Scientist: The target is a DUF2383 domain-containing protein from Pseudomonadota.

Target sequence: MASNHDISVLNGLIETTLDSVDGYRRSASEASAGQFAAMFSERANERQQVVQQLQQEVRRLGGTPEDDGSVLAAAHRTFLSIRDSLTGKGDDSQVIAEVERGEDFLRNKWETALADAELGQETRQLITQAYESVRRGAEQARALNQGMSGSSSMGSSSL

Starting minibinder sequence: MSLIELLVILFLHLVIFLKAMAKEFEKNGGFTEEDIELFFLYVKDYVEFVGEVSEKVKEEEKKEQ

All structures and binding outcomes here are computational estimates, and none has been measured.

What does F49→R, in the binder's second helix, do in the first trial?

Colleague: It is predicted to destabilize the complex severely. F49 lies against target F79, R83, L86 and T87, and with arginine there, no reliable bound arrangement emerges. The likely reason is that a mostly nonpolar patch loses its aromatic partner and receives a positive charge beside target R83. The starting design remains the baseline.

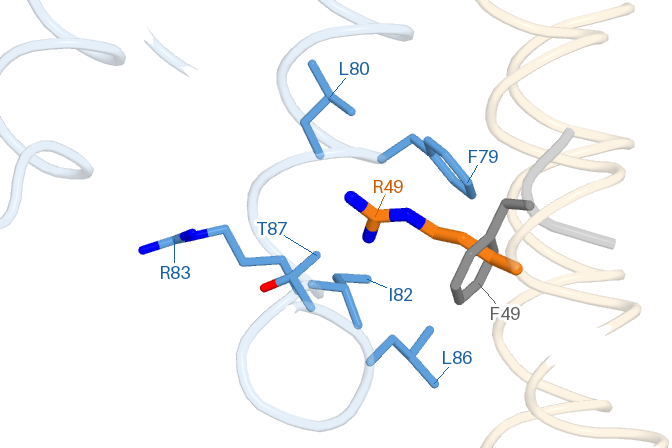
F49→R beside target F79, R83, L86 and T87, with the old side chain in gray, the new one in orange and target residues in blue. The close-ups each come from a single predicted structure, whose polar contacts are dashed; the text goes by what most predictions agree on, which may be fewer bonds.

Scientist: What about E37→Y with L41→Y, in the same helix?

Colleague: Predicted binding is about unchanged, so neither is kept. Y37 still touches target F105 and adds a hydrogen bond to the backbone of target R101. Y41 retains leucine's contact with R101 but loses target H76, and binder L38 slips off F105. The gains and losses may simply cancel.

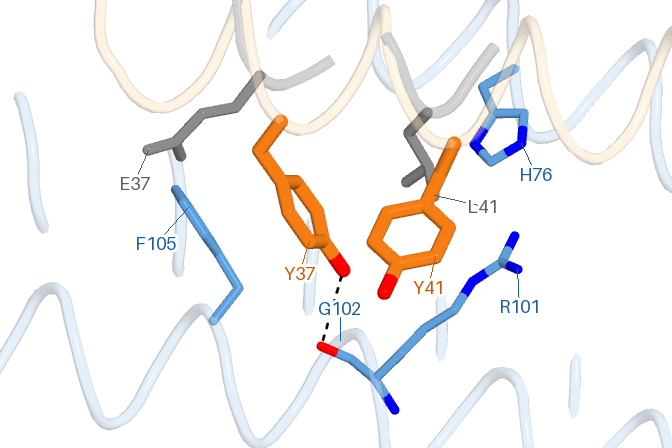
E37→Y and L41→Y near target H76, R101 and F105.

Scientist: Next is E24→R in the first helix, with E34→N, L38→M and Y46→D in the second.

Colleague: That set comes out far behind in the prediction and is dropped. In the baseline, E24 and E34 sit near target E15, L38 rests on target L72, A73 and F105, and Y46 touches target F79. The mutant has no dependable placement, so there are no new contacts to compare. An aspartate against the F79 ring is a plausible culprit, but the four mutations cannot be separated.

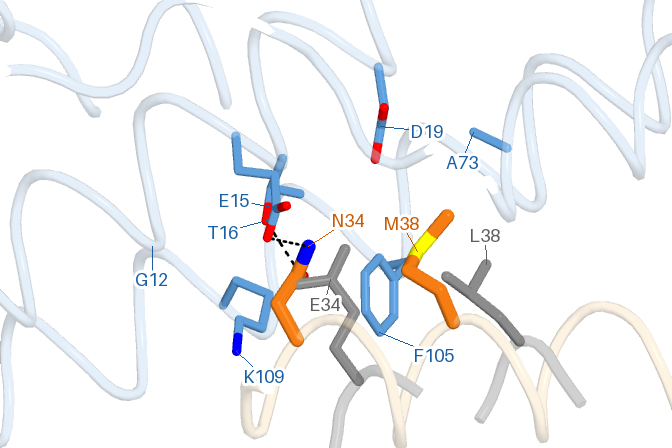
E34→N and L38→M near target E15, T16, D19, A73 and F105.

Scientist: And Y42→F alone, in the second helix?

Colleague: It is computed to be favorable and becomes the baseline. Both rings contact target H76 and F79, and they differ only by tyrosine's hydroxyl, so this spot may prefer a purely nonpolar ring. Binder L41 also gains target F105, while binder H13 loses target T78 and its hydrogen bonds to the backbone of target A75 and F79. The contacts alone do not explain the gain.

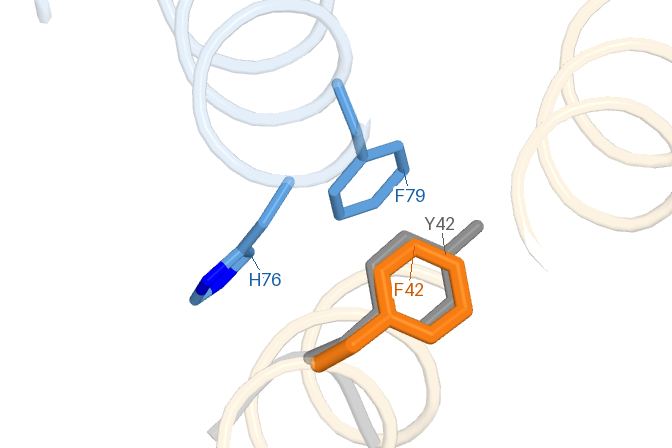
Y42→F beside target H76 and F79.

Scientist: One turn along that helix, how does D45→P fare?

Colleague: Predicted binding is much weaker, and the baseline stands. D45 hydrogen-bonds to target H76, forms a salt bridge with target R101 and touches target L80. With proline, the binder has no trustworthy position on the target. Proline cannot make those polar interactions and also lacks the backbone NH a helix needs, so either defect could be responsible.

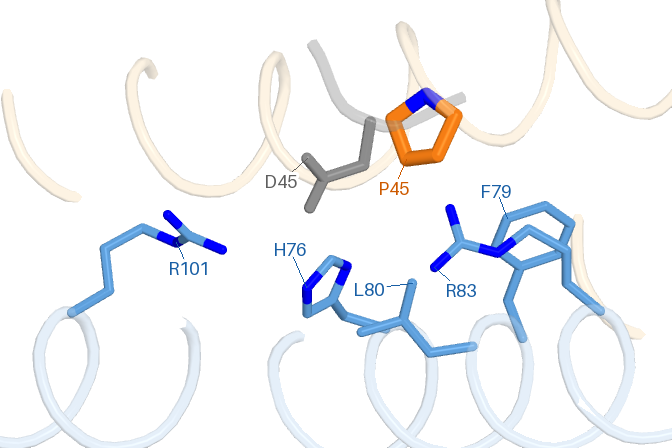
D45→P near target H76, L80 and R101.

Scientist: Then comes E34→T with L41→M, both in the second helix.

Colleague: The pair is expected to help, and both enter the baseline. E34 hydrogen-bonded to target T16 but held a negative charge close to target E15 and D19. The neutral T34 hydrogen-bonds to target K109 instead. M41 reaches target R101 as well as F105, which L41 already touched. Less repulsion and a longer, flexible side chain could each contribute, though the trial cannot divide the credit.

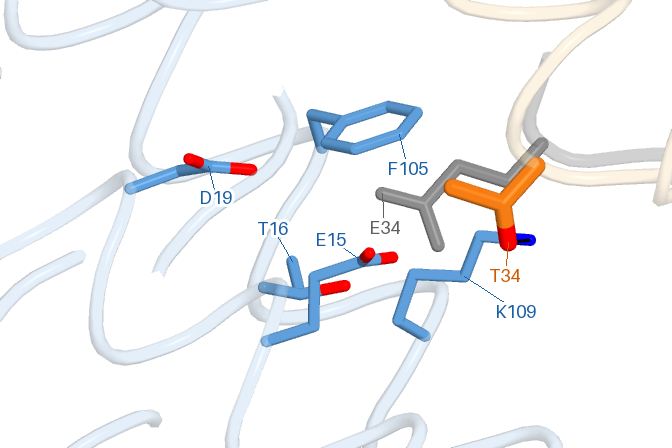
E34→T near target E15, T16, D19, F105 and K109.

Scientist: What happens when D45→P is combined with E52→H, farther along that helix?

Colleague: The combination is computed to be strongly unfavorable and is discarded. The baseline has salt bridges from D45 to target R101 and from E52 to target K89, whereas the mutant yields no credible complex. Proline did comparable damage alone, so this says little about histidine.

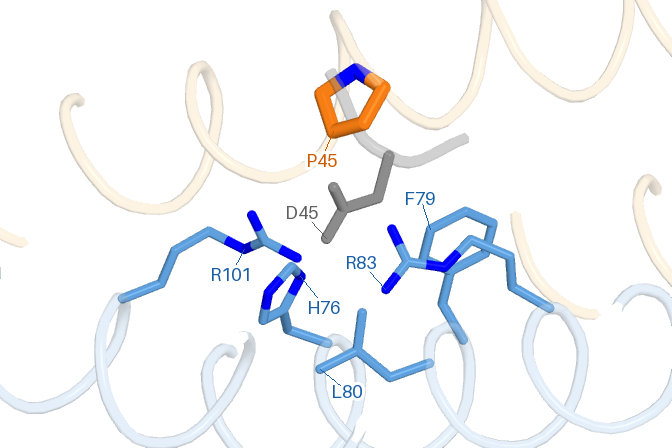
D45→P with target H76, F79, L80, R83 and R101.

Scientist: How about H13→N in the first helix, together with E52→D?

Colleague: They come out level in the prediction, leaving the baseline as it is. H13 touches target F79 and I82, while the smaller asparagine reaches only F79. The shorter D52 loses the salt bridge to target K89. Neither lost contact appears essential.

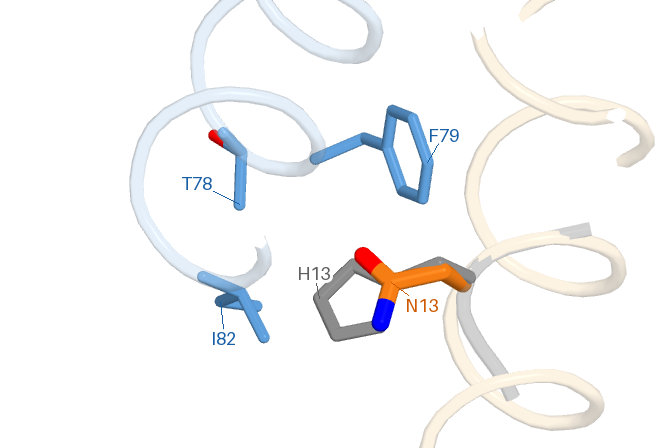
H13→N beside target T78, F79 and I82.

Scientist: And D35→I with F49→L, in the second helix?

Colleague: Together they are expected to hurt, so they are not retained. I35 touches target L72 just as aspartate did. L49 keeps target F79 and R83 but loses T87, and new contacts elsewhere, such as binder L6 with target L86, do not rescue the design. Leucine may cover this patch less well than a broad ring, although I35 could share the blame.

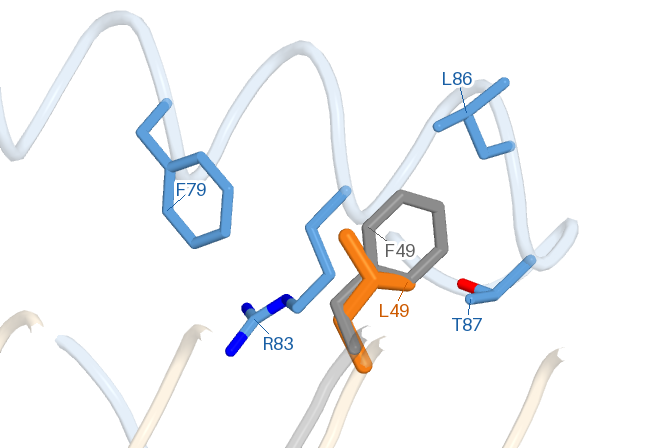
F49→L beside target F79, R83, L86 and T87.

Scientist: The next trial has L12→D, H13→Q and E24→Q in the first helix, plus F39→I in the second.

Colleague: This set is predicted to stabilize the complex, and all four join the baseline. E24 sat near the like charge of target E15, whereas Q24 hydrogen-bonds to it and touches target L72 as well as V71. I39 also meets L72, although F39 had no consistent target contact. Q13 preserves histidine's contacts with target F79 and I82, and position 12 stays off the interface. Trading repulsion for a hydrogen bond is an appealing explanation, but no mutation is isolated.

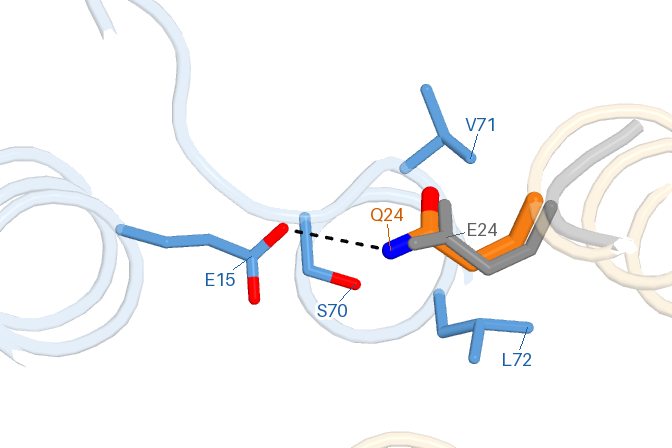
E24→Q near target E15, S70, V71 and L72.

Scientist: What do E37→K and I39→V do in the second helix?

Colleague: Their computed effect is roughly neutral, and neither is adopted. K37 gives up glutamate's salt bridge with target K109 but stays against target F105, and V39 still reaches target L72. Since even a charge reversal is tolerated here, that salt bridge seems dispensable.

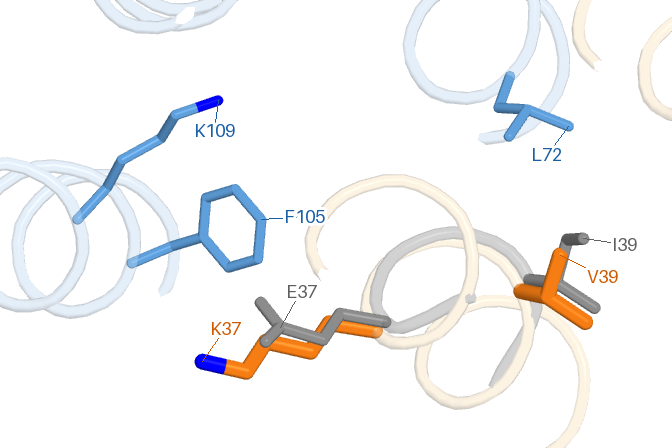
E37→K and I39→V near target L72, F105 and K109.

Scientist: Now take I9→V and F17→L in the first helix, with T34→V and F49→N in the second.

Colleague: Predicted binding is weaker, so the baseline holds. V9 keeps target L86, but L17 only grazes target L72, where F17 lay against both L72 and A75. V34 lacks the hydroxyl that hydrogen-bonded to target K109. N49 retains target F79 and R83 while losing L86 and T87. Removing two aromatic rings probably thins the nonpolar interface, though the individual costs are unknown.

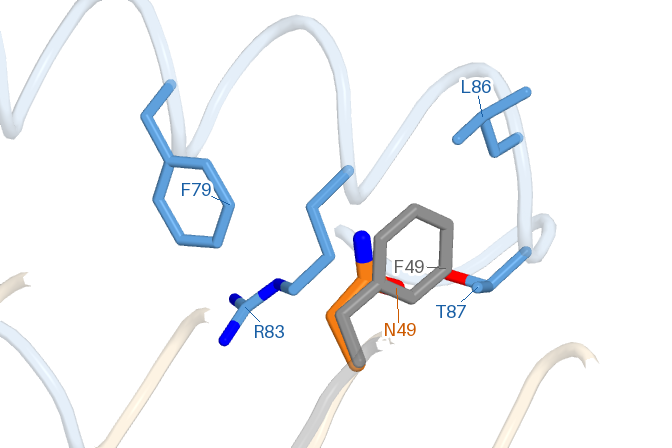
F49→N beside target F79, R83, L86 and T87.

Scientist: What about E33→D with L38→I, in the second helix?

Colleague: The prediction hardly moves, and the baseline stays. Neither acid at position 33 makes a lasting target contact. I38 keeps target L72 and trades target F105 for A73, while binder M41 loses target R101. It looks like one nonpolar fit replacing another of similar quality.

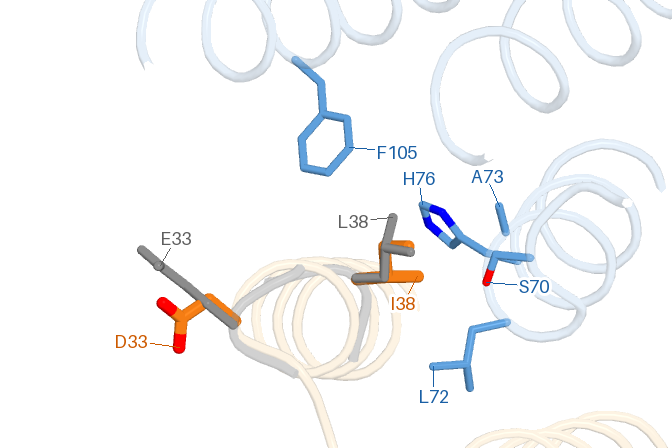
L38→I and E33→D, with target L72, A73 and F105.

Scientist: And I16→L in the first helix, paired with E52→D?

Colleague: They are expected neither to help nor to hurt, and are left out. In this baseline, I16 only brushes target A75, and E52 scarcely reaches target K89. Both replacements lose those marginal contacts, which presumably contributed little.

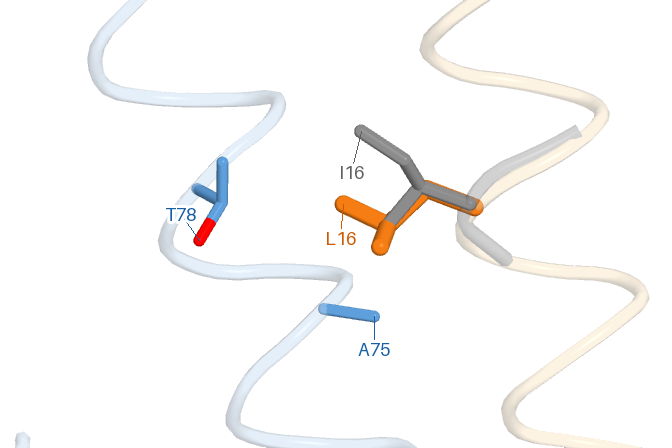
I16→L near target A75 and T78.

Scientist: How do T34→G, E37→Y, M41→I and Y46→V fare, all in the second helix?

Colleague: They come out behind in the prediction and are set aside. G34 loses the hydrogen bond to target K109 and hardly meets target F105. Y37 stays on F105 without the K109 salt bridge, and I41 keeps target R101 but loses F105. V46 still touches target F79, though binder F49 loses target L86. Reduced packing could explain it, as could glycine's poor helix-forming tendency.

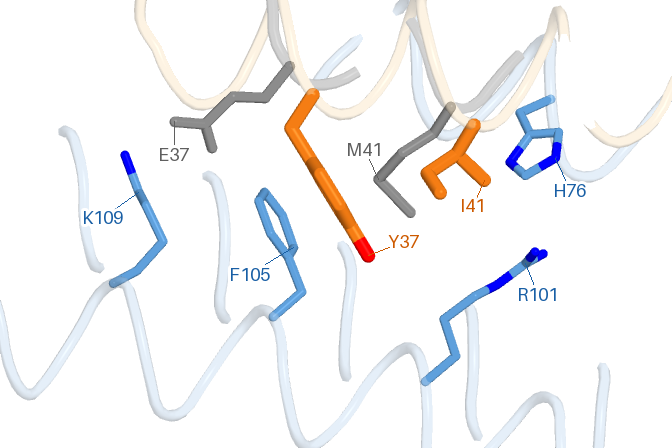
M41→I and E37→Y near target H76, R101, F105 and K109.

Scientist: What does E52→D do by itself?

Colleague: Predicted binding is essentially the same, so E52 stays. Shortening the side chain removes its faint contact with target K89. With no other mutation to mask an effect, this is better evidence that the contact matters little.

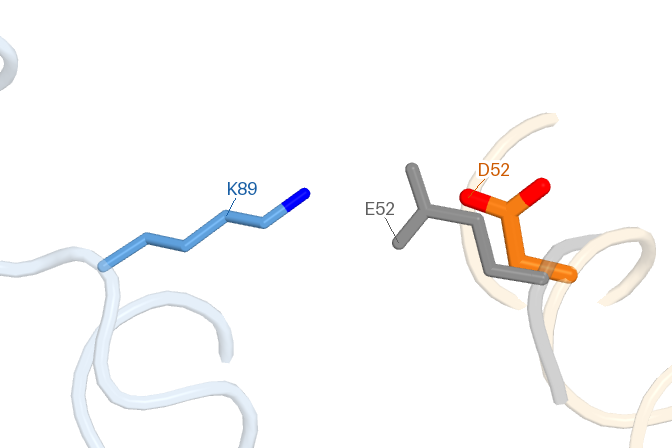
E52→D near target K89.

Scientist: And L38→I by itself?

Colleague: It is computed to be about neutral, so the baseline keeps leucine. Isoleucine again holds target L72 and swaps F105 for A73. Binder M41 loses target R101, while binder F17 gains target H76. The site seems to accept either branched nonpolar shape.

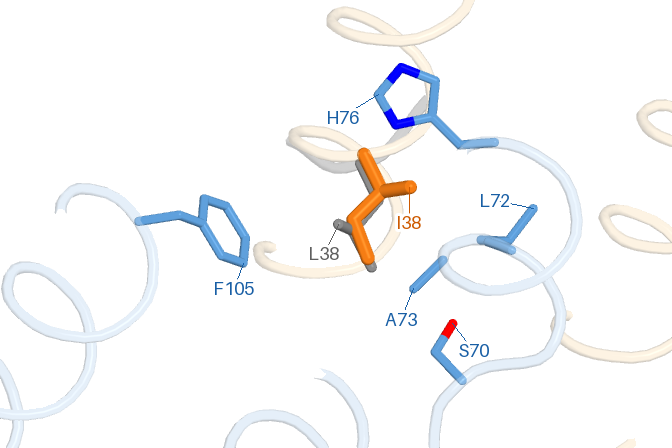
L38→I near target L72, A73, H76 and F105.

Scientist: What about M41→Q with D45→R, in the second helix?

Colleague: The pair is predicted to destabilize the complex and is not kept. Q41 hydrogen-bonds to target R101 and still touches target F105. R45 finds a salt bridge with target E98, but loses aspartate's hydrogen bond to target H76 and salt bridge to R101. It also puts a positive charge near target R83 and R101. That repulsion plausibly outweighs the new bonds, though glutamine may contribute to the loss.

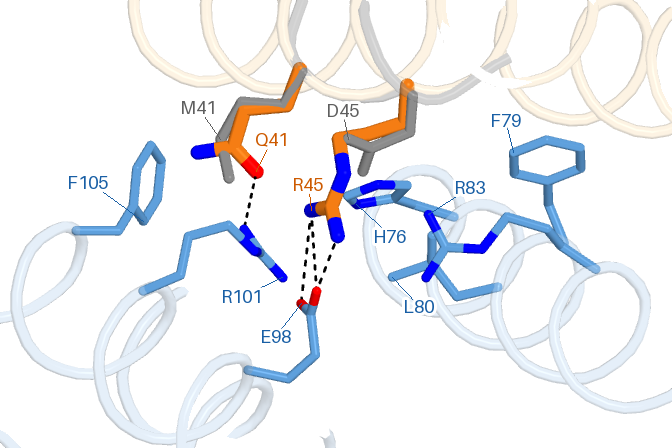
D45→R and M41→Q near target H76, R83, E98, R101 and F105.

Scientist: Which design is best overall?

Colleague: The one carrying L12→D, H13→Q, E24→Q, E34→T, F39→I, L41→M and Y42→F. It comes out far ahead of the start in the prediction, with a confidently modelled interface.

Final sequence: MSLIELLVILFDQLVIFLKAMAKQFEKNGGFTETDIELIFMFVKDYVEFVGEVSEKVKEEEKKEQ

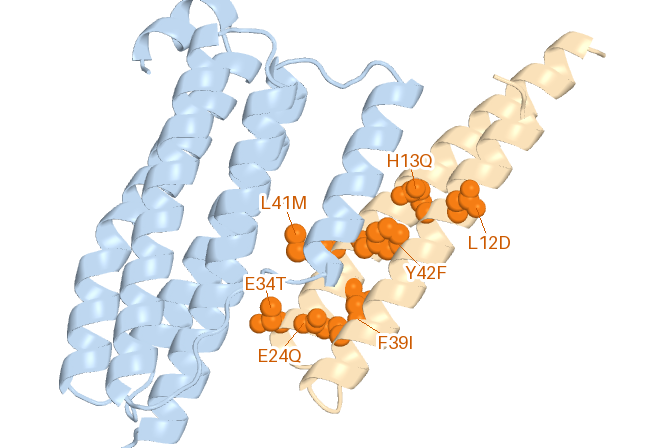
The final complex, with the target in pale blue, the binder in pale orange and side chains that differ from the start as orange spheres.

Scientist: So what does this target want from a binder?

Colleague: The predictions favor nonpolar packing around target F79 and L72, with well-matched polar groups alongside. Binder F42, Y46 and F49 gather around F79. Phenylalanine is preferred over tyrosine at 42, and every design replacing F49 falls behind, although only arginine is tested alone. Binder F17, L38 and I39 cover target L72, with isoleucine also acceptable at 38, and binder M41 spans target R101 and F105.

At binder position 45, the predictions favor aspartate, which pairs with target H76 and R101. Near the target's acidic E15 and D19, they lean toward neutral polar residues such as binder Q24 and T34, though that evidence comes from combined mutations. The salt bridges from binder positions 37 and 52 appear optional. The changes to avoid are arginine at 49, proline at 45 and, less certainly, a positive charge at 45 or smaller side chains in place of the aromatic rings.